Q: A tryptophan on a helix stands out in this site, which belongs to a predicted nucleotidyltransferase from Bacillota. The binder is a nanobody, and both chains are numbered sequentially.

Target: MCRKSEFNIIIEQMKKIYEKAFGENLVRIFLYGSYARGDYNEFSDIDLAAIAKGDRITLQKILEEVWDEAADLGLEYDTIISPTVIPFDEFERYKEILPYYRNIEAEGVVISA

Starting nanobody: QVQLQESGGGLVQPGGSLRLSCAASGFTLSGYAMSWVRQAPGEGREWVSYIEPGKGRTYYADSVKGRFTIARDNVKNTLYLLMDSLKSDDTAVYYCARHGGILGGIDDDHGEVVWGQGTQVTVSS

The two are predicted to dock like this:
Amino acid sequence: MCRKSEFNIIIEQMKKIYEKAFGENLVRIFLYGSYARGDYNEFSDIDLAAIAKGDRITLQKILEEVWDEAADLGLEYDTIISPTVIPFDEFERYKEILPYYRNIEAEGVVISA
Amino acid sequence: QVQLQESGGGLVQPGGSLRLSCAASGFTLSGYAMSWVRQAPGEGREWVSYIEPGKGRTYYADSVKGRFTIARDNVKNTLYLLMDSLKSDDTAVYYCARHGGILGGIDDDHGEVVWGQGTQVTVSS
């Protein structure tokens, strides 16, 4: 579990990691889950979702490198960072229908805008 | 239905070995980051080991490095913790946990860690 000042460092570093990985295809980054709601505890993950243009398979391959960097960063601060990516077309199509996407839209905090 | 079921705990002497298993159902184990976490009586939970989704890079807490090995069997959809050179300080309930995955999509859970029920490991002479 990280301190609040460390949380801000983690968020800024993850923004850079996502920007490097997805470049011009990156549309938005959400913080979601317990850290976005404010009900996190010492065992909670820092949950992040990038919305990015591209097909799911290509985006998932890029995400693997993001996981390496996120895991290293999380170890440095004794926390678990859980980055994911959602294809833009899928997110726009399902964001009012699927509970997972709806919760990101409703409770998520945009960190890239 | 997403479930995690731990097994393989028990009583062992110092210097002994155990293999813990965590059978996963309702999801493909290799698509998610997985961890082992332990909790000794009267203490908070302590992270033990972690494996990334996909390529499966592994990580260990300093207290277990060189003694414990996290591994997964994608055919059996099962996560393992191989514990060697056990010490009394390793006595705890061991939990496996599912974190985020590379499959972020329609069927993913709502950003919550999924926990198993735990298995007791007791290292005592």

How do they meet?

A: The structures and binding outcomes are all computational estimates, and none has been measured. The binder's Ala33, Glu52 and Pro53 rest against that tryptophan, Trp67. CDR2 forms salt bridges along the same helix, while the CDR3 backbone hydrogen-bonds to a target strand at Ser82 and Thr84.

Q: How does the first trial, H99L with G105P in CDR3, fare?

A: It ranks far lower than the start, with no reliable pose. The binder's His99 hydrogen-bonds to target Asp45 and lies against Ile80. Leucine cannot make that bond, though proline may also distort the loop.

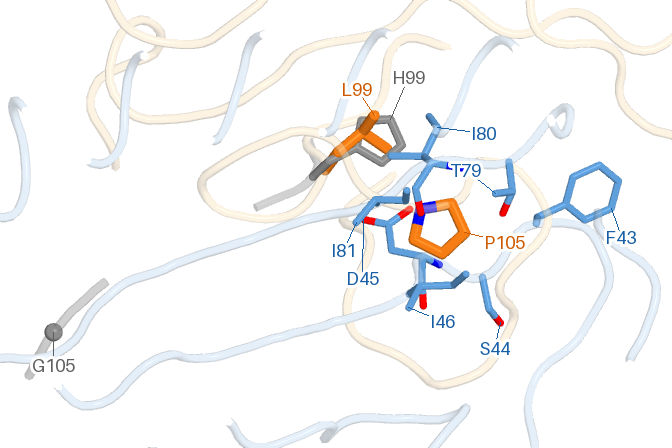
H99L and G105P overlaid on the earlier pose near target Asp45 and Ile80, with old side chains gray, new ones orange and target residues blue. The close-ups each come from a single predicted structure, whose polar contacts are dashed; the discussion ignores those that don't recur across predictions.

Q: What about L103P and G104P?

A: The pair ranks lower and cannot be placed confidently. The binder's Gly104 backbone bonds to target Arg56 and Thr84, an arrangement that proline, rigid and lacking an amide hydrogen, may prevent.

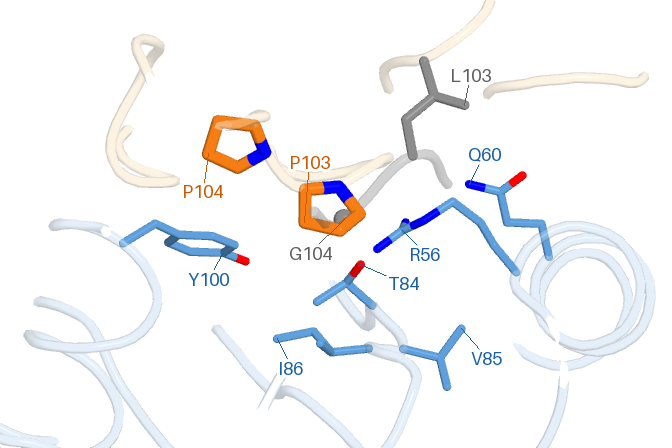
L103P and G104P overlaid on the earlier pose near target Arg56, Gln60 and Thr84.

Q: And D108V with V113Y, further along CDR3?

A: This ranks far lower, again without a trustworthy pose. The binder's Asp108 only grazes target Tyr100, as Val113 does Phe43 and Asp45, so the contacts do not explain the drop.

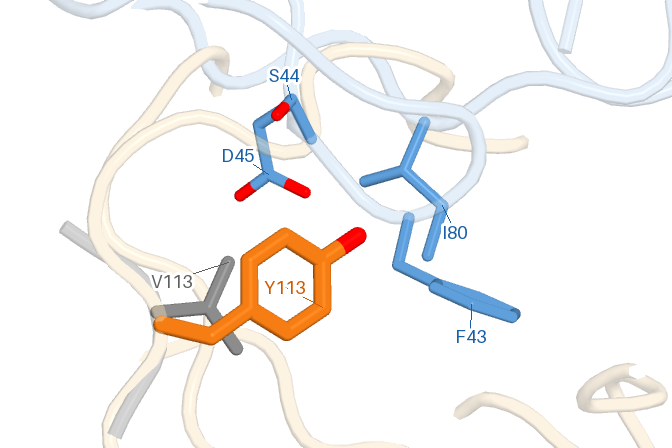
V113Y overlaid on the earlier pose near target Phe43 and Asp45.

Q: What do L103Q and H110G do?

A: They rank higher, making this the current lead. Where leucine skimmed target Arg56, Gln103 makes a backbone hydrogen bond to it. Gly110 gives up the histidine's contacts with target Pro99 and Asn103, which appear dispensable. This trial cannot separate the swaps.

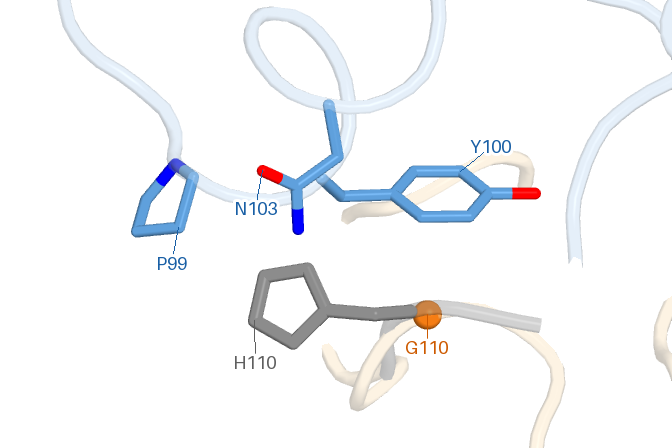
H110G beside target Pro99, Tyr100 and Asn103.

Q: In CDR2, how about E52A with R57Y?

A: That ranks lower than the current lead. Ala52 loses the glutamate's packing, and Tyr57 trades a salt bridge with target Asp72 for contact with Asp68. CDR3 also loses backbone bonds to target Arg56 and Thr84. Removing a positive charge beside this acidic helix may contribute.

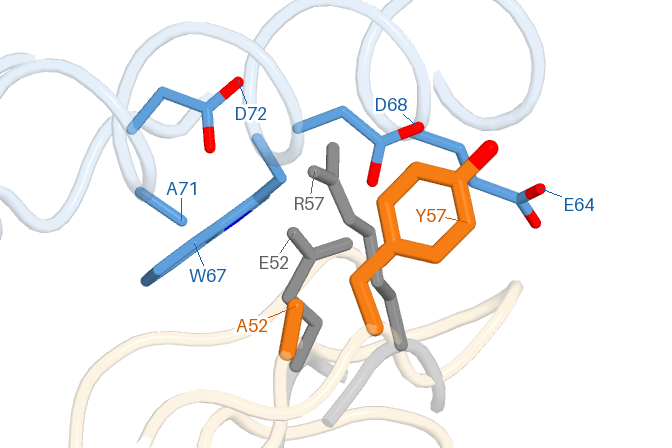
E52A and R57Y beside target Trp67, Asp68 and Asp72.

Q: And E52T alone?

A: It ranks higher and is carried forward. Glu52 packed against the target helix but held its negative charge close to Asp68. Small, neutral threonine hardly touches the helix and probably relieves that repulsion. The binder gains contacts from Arg57 to Asp68 and Ile102 to Glu64, plus a hydrogen bond from Tyr59 to Asp72, although Gly104 loses its bond to target Thr84.

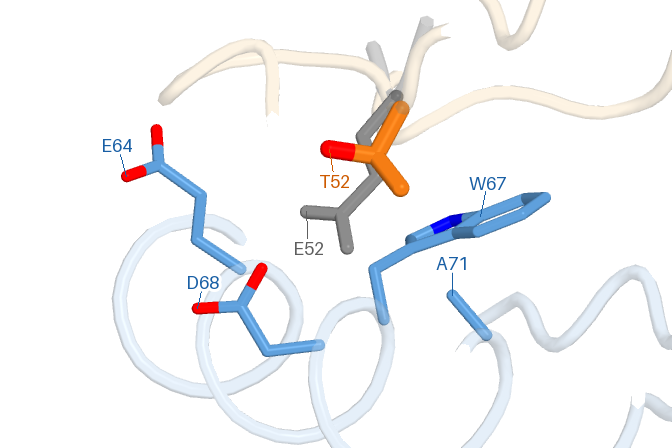
E52T beside target Trp67, Asp68 and Ala71.

Q: Back in CDR3, what comes of G101L and I102F?

A: The variant ranks far lower. In the current lead, the binder's Gly101 backbone bonds to target Trp67, and leucine loses that bond. Phe102 spreads across the helix but exchanges isoleucine's backbone bond to target Gln60 for one to Thr84. The added bulk may reseat the loop.

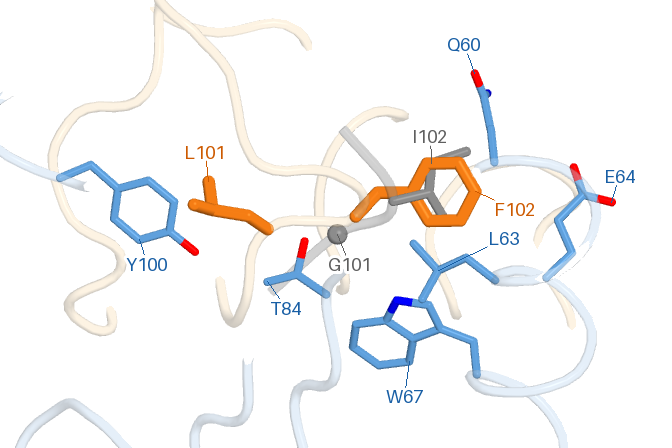
G101L and I102F beside target Gln60, Trp67 and Thr84.

Q: What about G101Y with G105L?

A: These also rank far lower. Tyr101 lies against target Trp67 and Leu105 reaches target Tyr94, but the binder loses backbone bonds to Trp67 and Ser82, along with Ile102's contact with Glu64. The new packing apparently does not compensate.

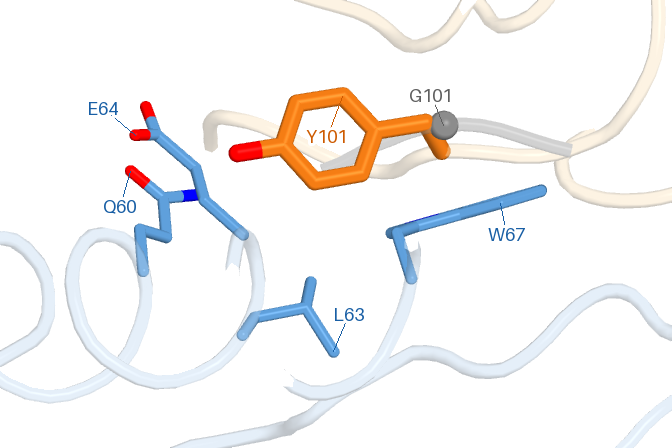
G101Y beside target Glu64 and Trp67.

Q: How do T52V and G111V compare?

A: They rank about level with the current lead, which stays. Valine resembles threonine in size and likewise leaves position 52 uncharged. In CDR3, Val111 settles against target Tyr32 and Asp47, which glycine only brushed, without evident benefit.

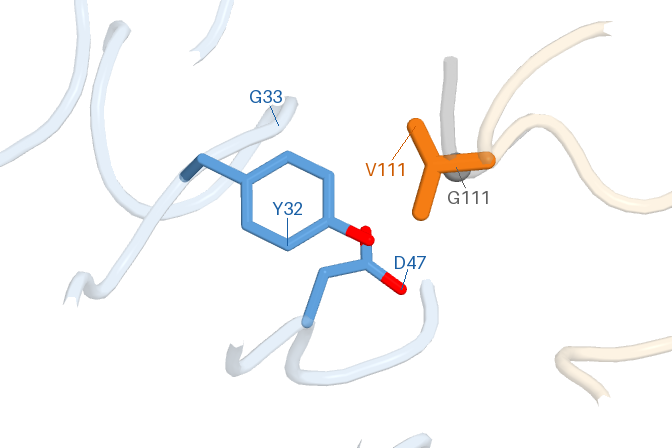
G111V beside target Tyr32, Gly33 and Asp47.

Q: And A33F in CDR1, together with G104P?

A: That combination ranks far lower and yields no dependable pose. Phenylalanine may crowd target Trp67 where alanine fits, and proline may disrupt Gly104's backbone bond to target Arg56.

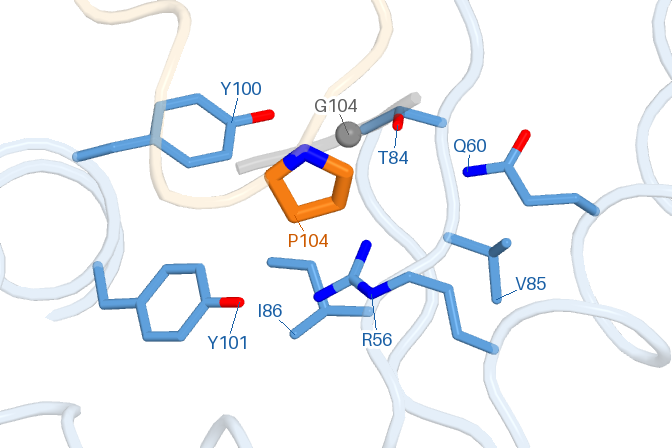
G104P beside target Arg56, Gln60 and Thr84.

Q: What if G101Y comes with G105A?

A: It still ranks far lower. Ala105, like glycine, makes little contact. The backbone bond from binder position 101 moves from target Trp67 to Thr84, and Ile102 slips off target Glu64.

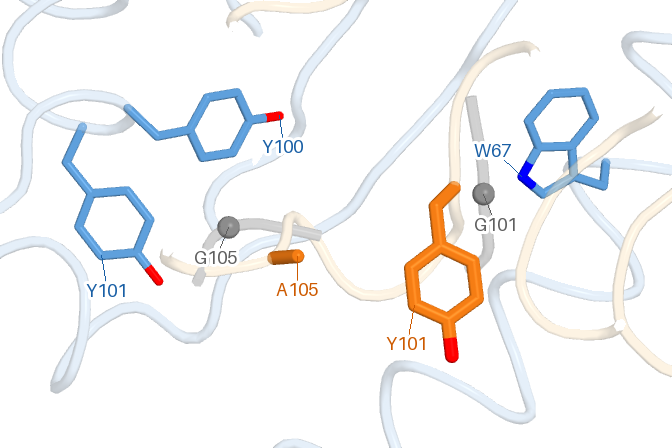
G101Y and G105A beside target Trp67, Tyr100 and Tyr101.

Q: And G101V with V113T?

A: Once more the design ranks far lower. Thr113 gains a hydrogen bond to target Asp45, but Val101 shows the same switch to Thr84, and the Glu64 contact disappears. Every replacement of Gly101 has a companion swap, yet the pattern suggests this loop needs glycine there.

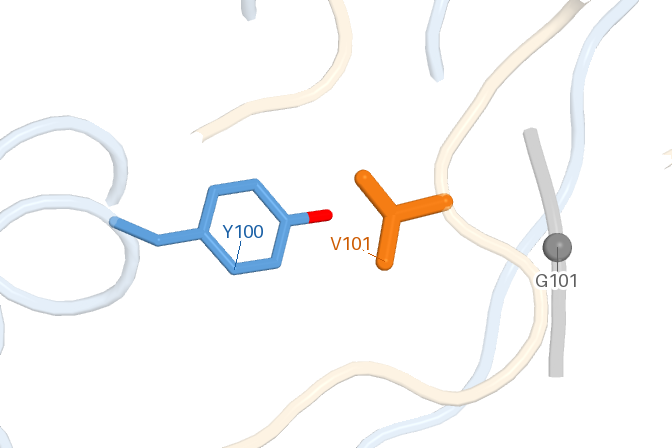
G101V near target Tyr100, with the old binder overlaid on the new pose.

Q: Where do K55Y and G111W land?

A: They rank lower. The binder's Lys55 forms salt bridges with target Glu65 and Asp68, whereas tyrosine finds no lasting contact. Trp111 adds packing against target Tyr32, Thr84 and Tyr100 and a hydrogen bond to Tyr100, but the lost charge pairing may matter more.

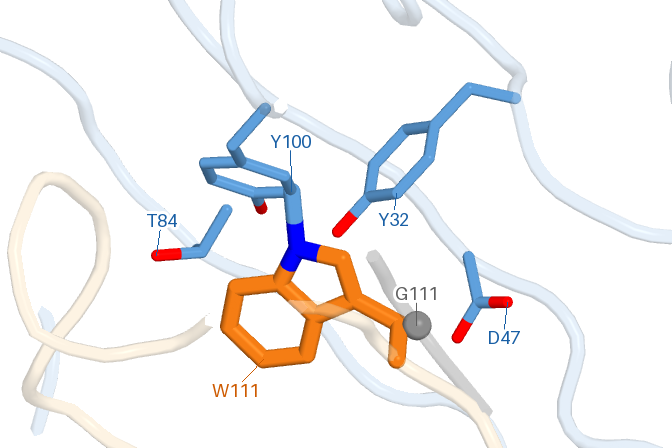
G111W beside target Tyr32, Thr84 and Tyr100.

Q: What happens with Y59M and H99M?

A: The result ranks far lower, and its pose is uncertain. Methionine cannot reproduce the hydrogen bonds from the binder's Tyr59 and His99 to target Asp72 and Asp45, respectively. Either loss could be responsible.

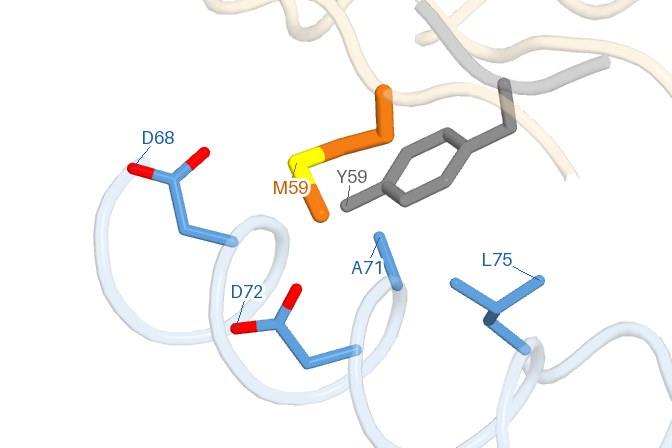
Y59M beside target Ala71, Asp72 and Leu75.

Q: How about D108Y and D109Y in CDR3?

A: This pair ranks higher and becomes the current lead. Tyr108 rests against target Tyr100, as the aspartate did, while position 109 makes no stable contact either way. An aromatic ring may suit that neighbor better, and shedding negative charge may help near an acidic site.

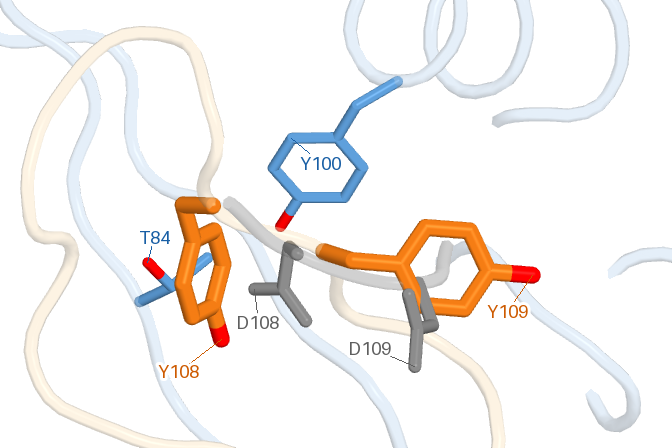
D108Y and D109Y with target Thr84 and Tyr100.

Q: What does Q103L do by itself?

A: Restoring leucine ranks lower, which supports glutamine here. In the current lead, Gln103 only brushes target Arg56 and Gln60, and leucine brushes just Gln60. A polar side chain may suit these polar neighbors, though such light contacts explain little.

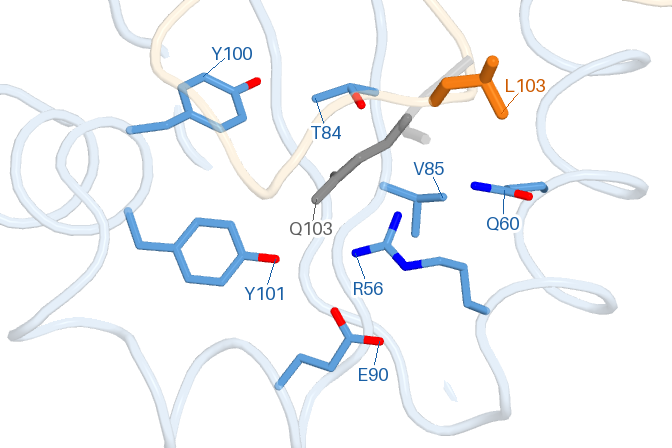
Q103L beside target Arg56 and Gln60.

Q: And Y108D by itself?

A: It ranks lower too. Packing against target Tyr100 dwindles to a glancing touch. Since the binder keeps Tyr109, this isolates a contribution from Tyr108, plausibly through its ring.

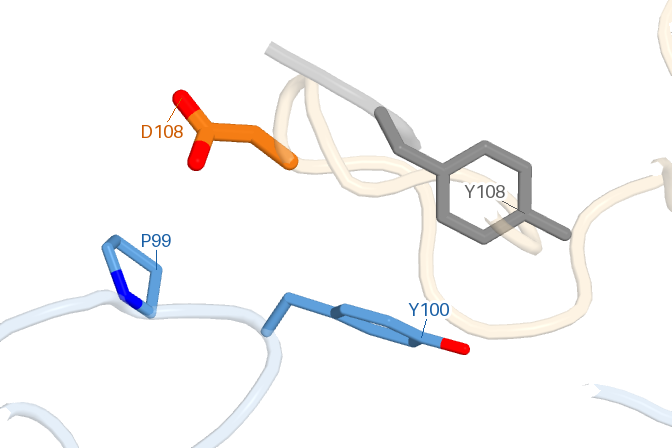
Y108D near target Pro99 and Tyr100, with the old binder overlaid on the new pose.

Q: How do H99L and G105P fare on the current lead?

A: They rank far lower here as well. Leu99 contacts target Trp67 and Ile80 but lacks the bond to Asp45, while Pro105 meets target Leu98 and Tyr101. The binder also loses Gly100's bond to Ser82, Tyr50's contact with Ile80 and Tyr59's with Leu75, suggesting a wider shift.

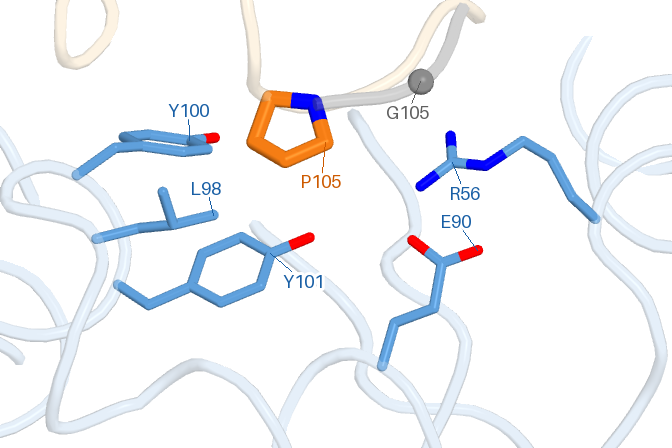
G105P near target Leu98 and Tyr101, with the old binder overlaid on the new pose.

Q: Which design is best overall?

A: The one carrying E52T, L103Q, D108Y, D109Y and H110G. It ranks far higher than the start, with a confidently predicted interface.

Its sequence: QVQLQESGGGLVQPGGSLRLSCAASGFTLSGYAMSWVRQAPGEGREWVSYITPGKGRTYYADSVKGRFTIARDNVKNTLYLLMDSLKSDDTAVYYCARHGGIQGGIDYYGGEVVWGQGTQVTVSS

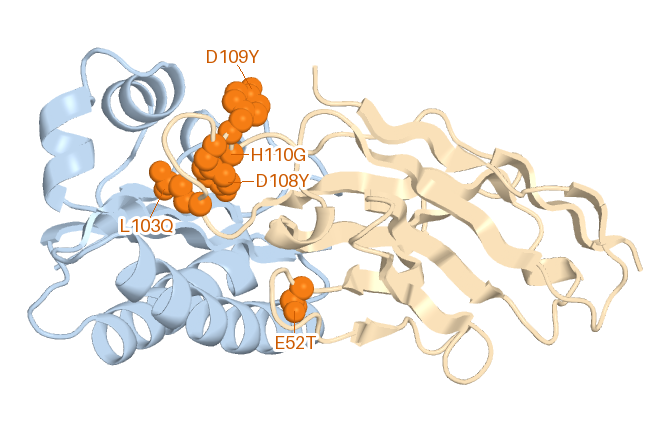
The final complex, with the target pale blue, the binder pale orange and side chains that differ from the start as orange spheres.

Q: So what does this target want from a binder?

A: Along the target's acidic helix, the predictions favor positive Lys55 and Arg57, hydrogen-bonding Tyr59 and a small neutral residue at 52, with compact Ala33 and Pro53 against target Trp67. In CDR3 they favor His99 bonded to target Asp45, Ile102 against the helix, polar Gln103 and aromatic Tyr108 against target Tyr100. Framework residues Arg45, Trp47, Tyr50 and Trp115 supply further packing but are never varied.

Single swaps support positions 52, 103 and 108, while the other preferences are inferred from paired swaps and contacts. The predictions argue against negative charge at 52 or 108, replacing Gly101, proline at 104 or 105, and extra packing that comes at the cost of hydrogen bonds or salt bridges.